Engineer: The target is the TH1 domain of Myosin-1 from Coprinopsis cinerea.

Target sequence: RRRFSLLSYRRFMGDYLDISGKSSLGEEIGEACSLGREPVKFSASARLLVSKLGRSSKPSPRYIVLTPKAVYIVIVTAKDGQAMFSLERKIALVTIKSIQMSTLRDDWFTLNLGPTEEGDPVLSCYFKTEFVTHLMQLTQAGINFNIAPTIEYTKKKEKKAQIKFVKDETIPKDDVYKSHTVHVPSGEPA

Starting minibinder: MKLVKAFAFDVDDHEFFAFLFRSGNRYLLILYEVDTGNKYTVEFEYDDDDDDDVDVIVFDVDREKGTLTKR

Co-folded model of the target and the binder:
């Protein structure tokens, strides 16, 4: 029960969007990122916390791709009745200073970067543990690794912000972001 | 020391991130417990032959004592 070995690790799938296998979706995302022959370590659906002009932030759907060089964030919009895949942000791994995530069983994390115009991305991904594990491997654990009841990040114009994480048994299934707080439902038993 | 393996695992429904570092025959294993943010470390030596099979080493993590040990 308190014992483990290095063979006790979780098994990960990695390329959930099948970018390397060139599914229709994977091809669009790979082209949007201009990957060429760059290998894909991880890909998945995610949500990015976005600010509107002013004060309210909310999660918005994205795709994320992790390679040995960068984290790519892809946005999909509609144009002339068709989906358009565009690279919203490319984050070189060498620019990542730290990862922050909560002490709860939620899907949220932030990547703290050096000074940028866009600030630090705050992301939610169902496969958070896998993404973070791959990122630490690719960066040789050279970035700071922080787990705490809150995460801290830099918004646009270098404004500091914080997100609190609380358990909330009134929420049935998925995390809910509201007013700088992530409400985390009761998890299902293992 | 250089990172040789990053992985995640569960013990008694507690999630951990783990990082194994190596220099020569010396190893450092660092765990981070998600529920608490607690960090555990153990240093050990292991002399691998052709079957570099450090993966079979068994460790004990004691959350009440805050210790990580190699068996």
């Amino acid at each position: 029960r308190r014992r483990f070995s290095l063979l006790s690790y979780r098994r990960f799938m990695g390329d959930y969007l099948d970018i390397s296998g060139k599914s229709s979706l994977g091809e669009e995302i790979g082209e949007a990122c201009s990957l060429g022959r760059e290998p894909v370590k991880f890909s998945a659906s995610a949500r990015l916390l976005v600010s509107k002009l002013g004060r309210s932030s909310k999660p918005s759907p994205r795709y994320i791709v992790l390679t040995p060089k960068a984290v790519y964030i892809v946005i999909v919009t509609a144009k002339d009745g068709q989906a358009m895949f565009s690279l919203e942000r490319k984050i070189a791994l060498v620019t990542i200073k730290s990862i922050q995530m909560s002490t709860l069983r939620d899907d949220w994390f932030t990547l703290n970067l050096g000074p940028t115009e866009e600030g630090d991305p705050v992301l939610s991904c169902y496969f958070k543990t896998e993404f973070v594990t791959h990122l630490m491997q690719l960066t040789q654990a050279g970035i700071n690794f922080n787990i705490a009841p809150t995460i801290e990040y830099t918004k646009k114009k270098e404004k500091k912000a914080q997100i609190k994480f609380v358990k909330d048994e009134t929420i049935p299934k998925d995390d809910v972001y509201k007013s700088h707080t992530v409400h985390v439902p009761s998890g299902e038993p293992a | 020391m250089k990172l040789v393996k990053a992985f995640a695992f569960d013990v008694d429904d507690h999630e951990f991130f783990a990082f194994l570092f190596r220099s020569g025959n010396r190893y450092l294993l660092i765990l981070y417990e998600v529920d608490t943010g607690n960090k555990y470390t153990v240093e050990f030596e292991y002399d691998d032959d052709d079957d570099d099979d450090v993966d079979v080493i068994v460790f004990d993590v004691d959350r009440e004592k805050g210790t990580l040990t190699k068996r």

Analyst: The structures and binding effects are all predictions and may be mistaken.

Engineer: In binder strand 2, Glu15 contacts target Arg10 and Thr129, while Phe17 rests against target Met101, Thr129, Val132 and Phe145. Does E15D with F17I improve binding?

Analyst: No, predicted binding is about the same, so the start remains the running best. Asp15 adds a salt bridge to target Arg105 but nears negatively charged Glu188, and Ile17 loses Met101. Gains and losses may cancel.

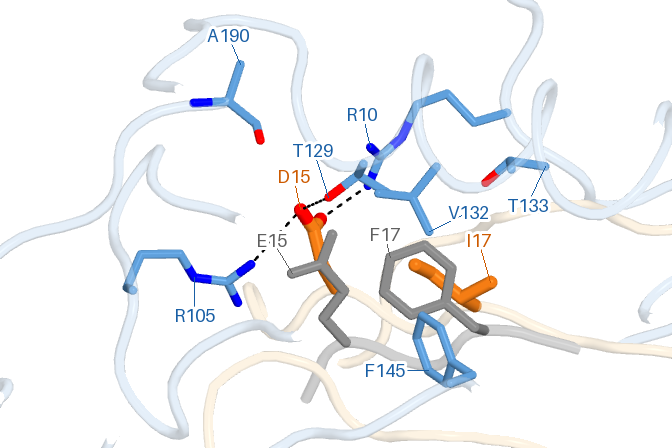
E15D and F17I near target Arg10, Arg105, Thr129 and Phe145, with old side chains gray, new ones orange and target residues blue. These views use one predicted model apiece and draw its polar contacts as dashes; some don't hold up in repeat predictions, and the text doesn't count them.

Engineer: In strand 1, Val4 grazes target Gln137 and Lys5 lies against target Tyr9. Is V4Y with K5M a help, a hindrance or neither?

Analyst: A large predicted hindrance. No reliable bound arrangement emerges, so contacts cannot explain it or single out either mutation.

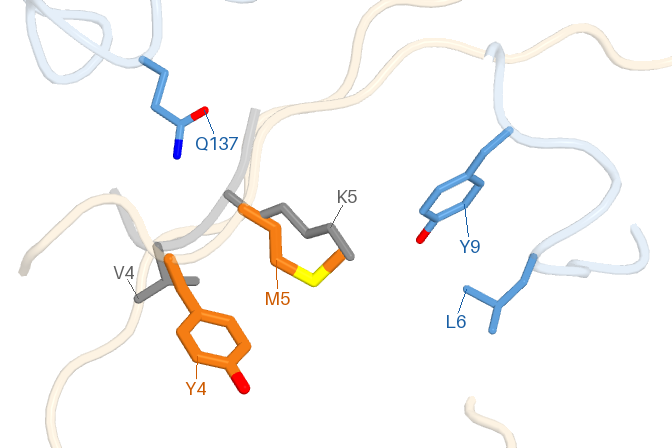
V4Y and K5M near target Leu6, Tyr9 and Gln137.

Engineer: In the binder's loops, Asp12 skims target Arg2 and Asp35 pairs with target Arg105. Characterise the effect of D12Y with D35S.

Analyst: Neutral: modelled binding hardly changes. Tyr12 settles against Arg2, perhaps offsetting the salt bridge that Ser35 gives up.

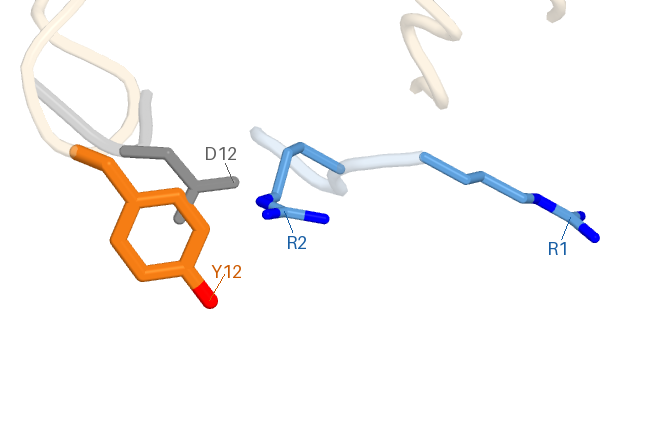
D12Y beside target Arg1 and Arg2.

Engineer: Ala6 in strand 1 hydrogen-bonds through its backbone to target Gln137, and Tyr32 in strand 3 meets target Phe145. Is A6Y with Y32H an improvement?

Analyst: No, a large predicted regression, with no dependable pose. Tyr6 might crowd the target helix, or His32 might cover Phe145 poorly.

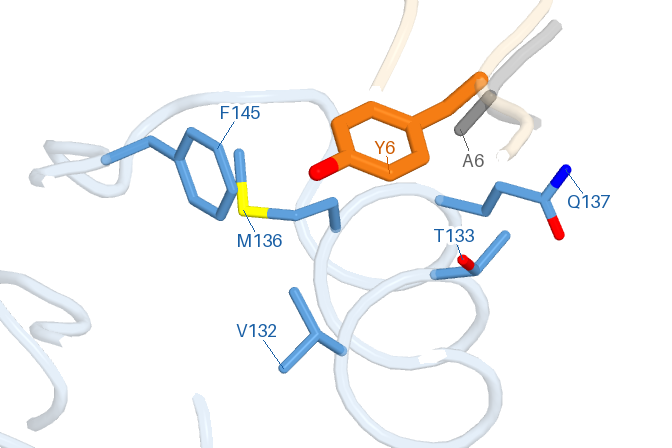
A6Y near target Thr133, Met136 and Gln137.

Engineer: Leu3 in strand 1 touches target Gln137, Gln140 and Ala141. Val61 in strand 5 pairs backbones with target Arg2 and touches Phe4. Your verdict on L3F with V61I?

Analyst: A predicted help, and this becomes the running best. Both keep their contacts, and Ile61 also leans on Arg2. Larger hydrophobic side chains may fill these sites better, though neither mutation can take sole credit.

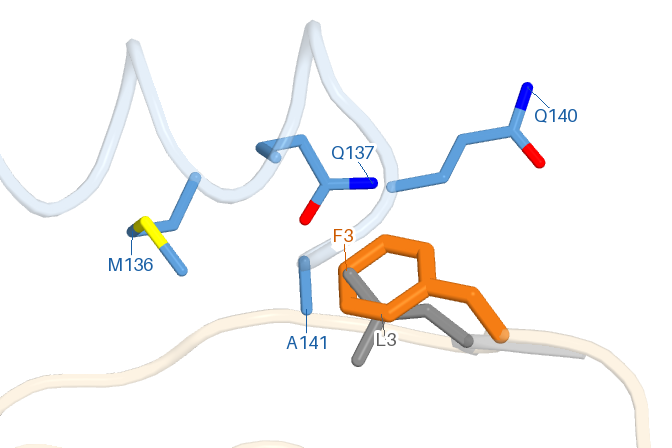
L3F near target Gln137, Gln140 and Ala141.

Engineer: Gly37 in strand 4 scarcely reaches target Thr103 and Ile147, and Asp62 in strand 5 touches target Arg1. What is the effect of G37I with D62Y?

Analyst: Unfavourable: predicted binding suffers. Ile37 meets target Thr103 and Pro149, but Tyr62 leaves Arg1, and binder Phe9 and Val11 lose target Phe4. Those losses may outweigh the new packing.

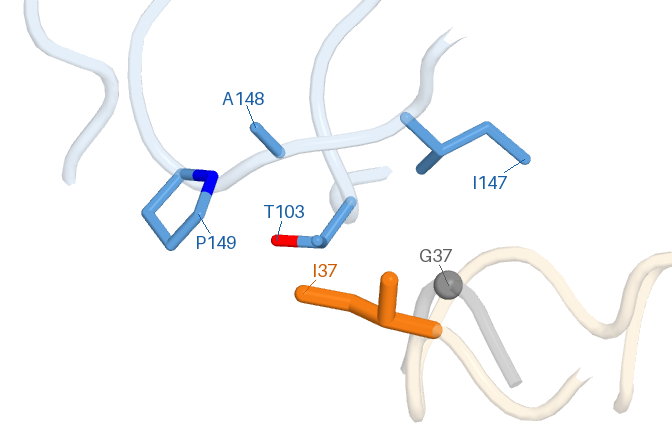
G37I near target Thr103, Ile147 and Pro149.

Engineer: Asp10 in strand 1 forms a salt bridge with target Arg10, and loop residue Val56 touches target Leu7. Does D10E with V56D improve binding?

Analyst: No, it is computed as neither better nor worse. Glu10 has no stable partner and Asp56 only brushes the target, suggesting that both old contacts are dispensable.

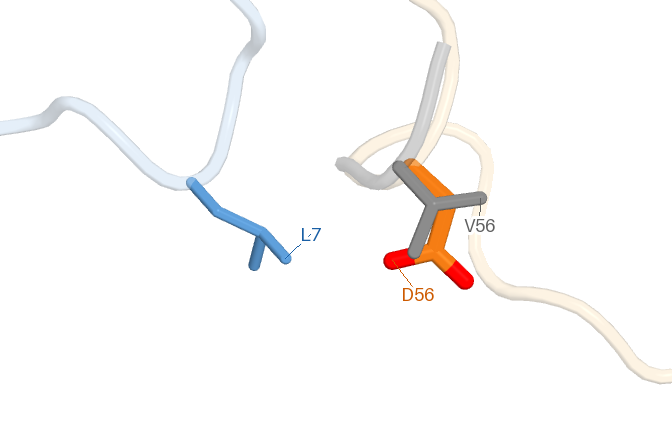
V56D beside target Leu7.

Engineer: Phe9 in strand 1 sits against target Phe4, and loop residue Val58 against target Arg3. Does F9N with V58N help or hinder?

Analyst: It hinders, in the prediction. Asn9 still touches Phe4 and hydrogen-bonds to target Ser5 and Ser8, while Asn58 bonds to Ser5. These bonds probably fail to repay the lost hydrophobic surface.

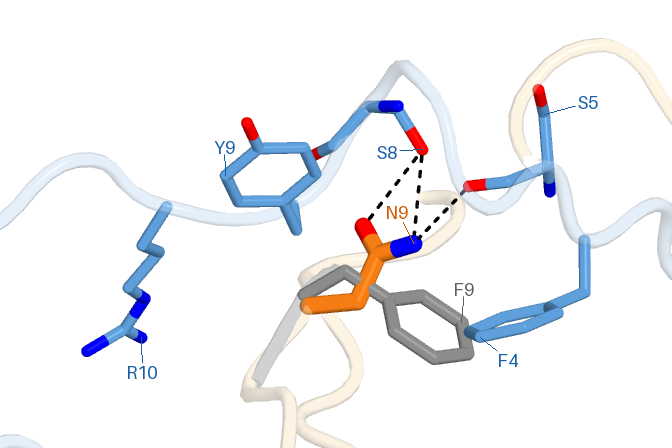
F9N near target Phe4, Ser5 and Ser8.

Engineer: Loop residue Ile57 lies at the fringe of target Phe4, Ser5 and Leu6. Characterise I57L.

Analyst: Neutral for predicted binding. Leu57 stays just as peripheral, which is probably why its shape matters little.

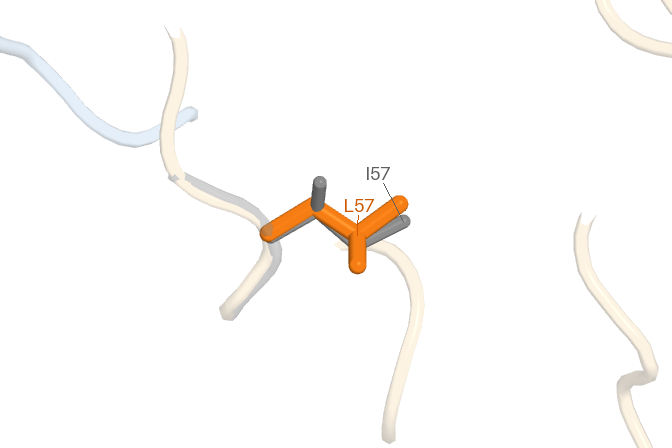
I57L, with no target residue close enough to draw.

Engineer: In strand 1, Ala8 pairs backbones with target Arg10, the salt-bridge partner of binder Asp10. Is A8T with D10E an improvement?

Analyst: No, a large predicted regression. Thr8 keeps the backbone bond and meets target Thr129 and Thr133, while Glu10 disengages. D10E is tolerated alongside V56D, so the likelier cause is branched threonine crowding the target helix.

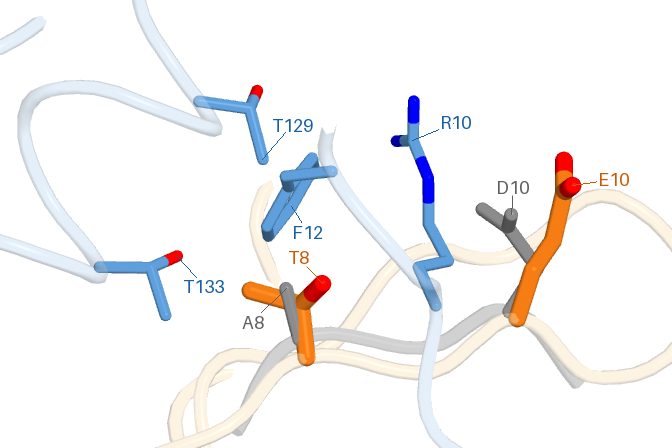
A8T and D10E near target Arg10, Phe12, Thr129 and Thr133.

Engineer: Binder Phe3 covers target Gln137, Gln140 and Ala141, and Asp62 touches target Arg1. Your verdict on F3T with D62E?

Analyst: A hindrance to modelled binding. Thr3 hydrogen-bonds to the target backbone at Gln140 and Ala141, and Glu62 gains a salt bridge with Arg1. Losing the ring's broad packing may cost more than these supply.

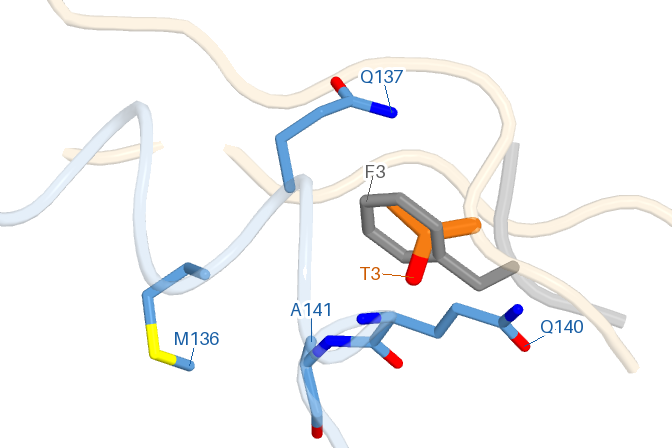
F3T near target Gln137, Gln140 and Ala141.

Engineer: Binder Phe9 touches target Phe4, while loop residue Asp55 lies along target Leu6 and Leu7, bonded backbone to backbone. Characterise F9L with D55L.

Analyst: Favourable: predicted binding improves, and both join the running best. Leu9 keeps Phe4, and Leu55 keeps the backbone bonds and packing. Leucine plausibly suits two target leucines better than a charged aspartate does, but its contribution is not isolated.

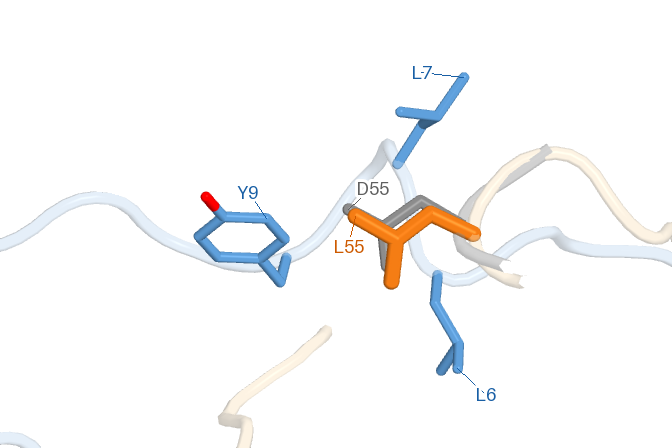
D55L near target Leu6, Leu7 and Tyr9.

Engineer: Phe7 in strand 1 rests on target Leu6 and Tyr9. Does F7Y improve binding?

Analyst: No, the prediction is about level. Tyr7 keeps both partners, so the added hydroxyl appears merely tolerated.

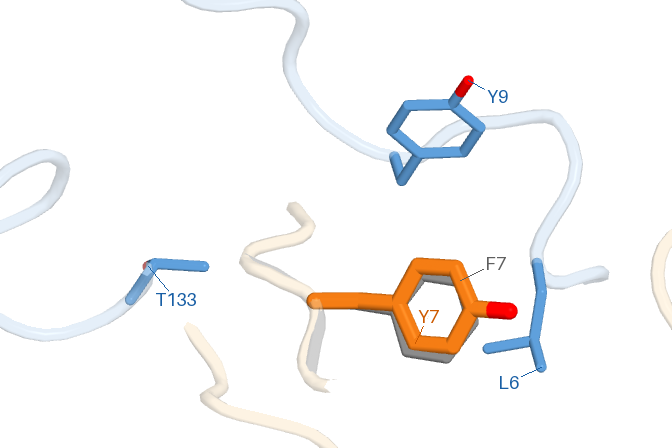
F7Y near target Leu6, Tyr9 and Thr133.

Engineer: Along the strand from that same Phe7, Val11 touches target Arg2 and Phe4. Is F7L with V11I a help, a hindrance or neither?

Analyst: Neither, as modelled. Binder Leu7 retains target Leu6 and Tyr9, and Ile11 keeps Phe4 while losing Arg2. Preserving the hydrophobic contacts seems sufficient.

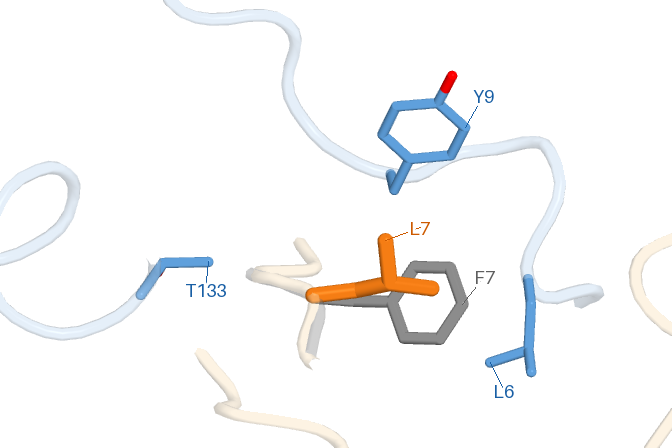
F7L near target Leu6, Tyr9 and Thr133.

Engineer: Loop residue Val34 makes only glancing contact with target Ser102, Thr103 and Ile147. Characterise V34Y.

Analyst: Strongly unfavourable: predicted binding suffers, and the binder's placement becomes uncertain. There may be no room for a ring here.

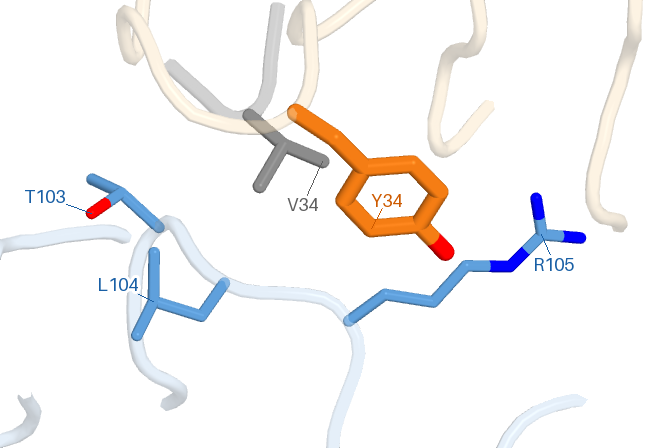
V34Y near target Thr103, Leu104 and Arg105, with the old binder laid onto the new pose.

Engineer: Back to binder Phe7, against target Leu6 and Tyr9. Is F7L alone an improvement?

Analyst: No, expected binding is much the same, so Phe7 stays. Leucine reaches both partners, suggesting that this site needs no aromatic ring.

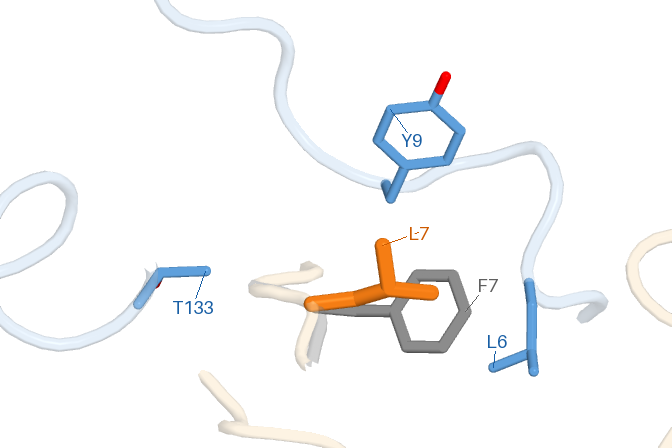
F7L beside target Leu6, Tyr9 and Thr133.

Engineer: Phe17 in strand 2 nestles among target Met101, Thr129, Val132 and Phe145. Your verdict on F17Y?

Analyst: A large predicted hindrance, leaving no trustworthy complex. Smaller isoleucine is tolerated here alongside E15D, so this mostly hydrophobic pocket may lack space or a bonding partner for the hydroxyl.

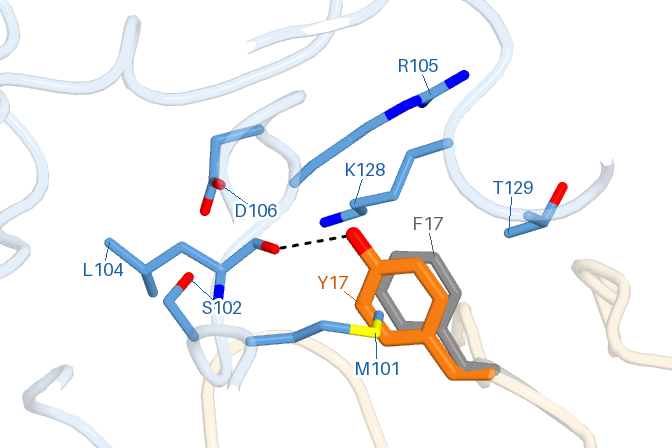
F17Y near target Met101, Arg105 and Thr129, with the old binder laid onto the new pose.

Engineer: Binder Val34, again, just reaches target Ser102, Thr103 and Ile147. What is the effect of V34A?

Analyst: Favourable: computed binding improves, making this design the running best. Ala34 is still only lightly in contact, but binder Phe17 gains target Ile147, and Glu15 regains a hydrogen bond to target Thr129. A smaller side chain may let strand 2 seat more closely.

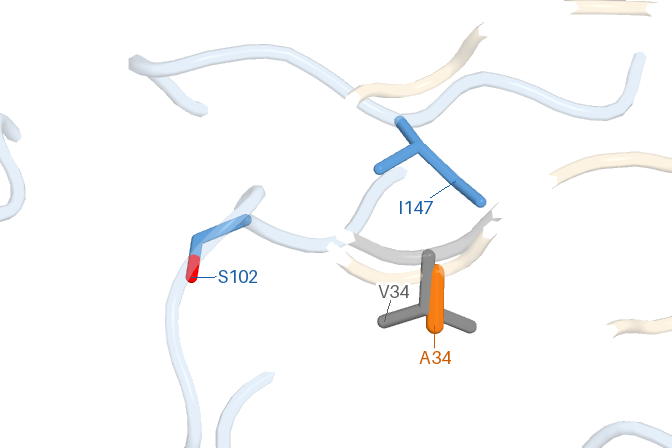
V34A near target Ser102 and Ile147.

Engineer: In strand 1, Val4 grazes target Gln137, while Ala8 pairs backbones with target Arg10 and touches Phe12. Does V4H with A8Y improve binding?

Analyst: No, a large predicted regression. His4 remains marginal, while Tyr8 keeps the backbone bond and presses against target Arg10, Phe12 and Thr129. Binder Val11 and Asp12 lose their packing with target Arg2. Crowding at position 8 would fit the A8T design too, though neither design isolates it.

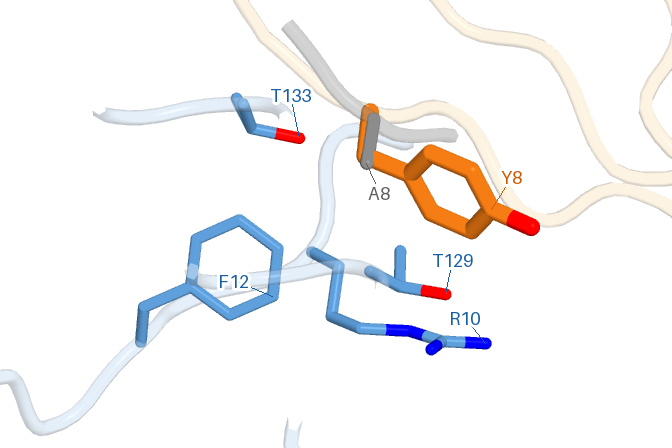
A8Y near target Arg10, Phe12, Thr129 and Thr133.

Engineer: Which design is best overall?

Analyst: The one carrying L3F, F9L, V34A, D55L and V61I. It is predicted to bind far better than the start, with a confidently modelled interface.

Its sequence: MKFVKAFALDVDDHEFFAFLFRSGNRYLLILYEADTGNKYTVEFEYDDDDDDDVLVIVFDIDREKGTLTKR

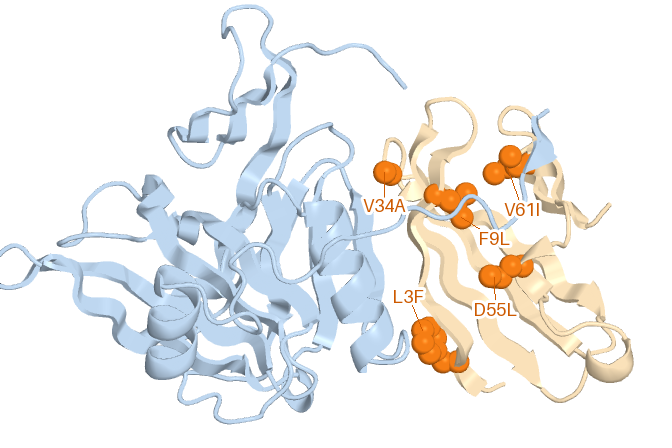
The final complex, with the target pale blue, the binder pale orange and side chains that differ from the start as orange spheres.

Engineer: What does this target want from a binder?

Analyst: The predictions favour backbone pairing along the target's Arg2 to Arg10 stretch, made by binder positions 8, 55, 59 and 61 and flanked by hydrophobic side chains. Binder Leu9, Val11, Phe59 and Ile61 gather around target Phe4, while Leu55 and an aromatic or leucine at position 7 cover target Leu6.

On the neighbouring surface, they favour binder Phe3 against target Gln137, Gln140 and Ala141, and a nonpolar residue at position 17, which joins binder Phe19 and Tyr32 around target Phe145. Acidic side chains complement the target's arginines, although individual salt bridges appear expendable.

Alanine is favoured at binder position 34 and, on evidence from paired mutations only, at 6 and 8. The predictions argue against bulk at those three sites, against tyrosine at 17 and, less certainly, against trading hydrophobic packing at 3 or 9 for hydrogen bonds.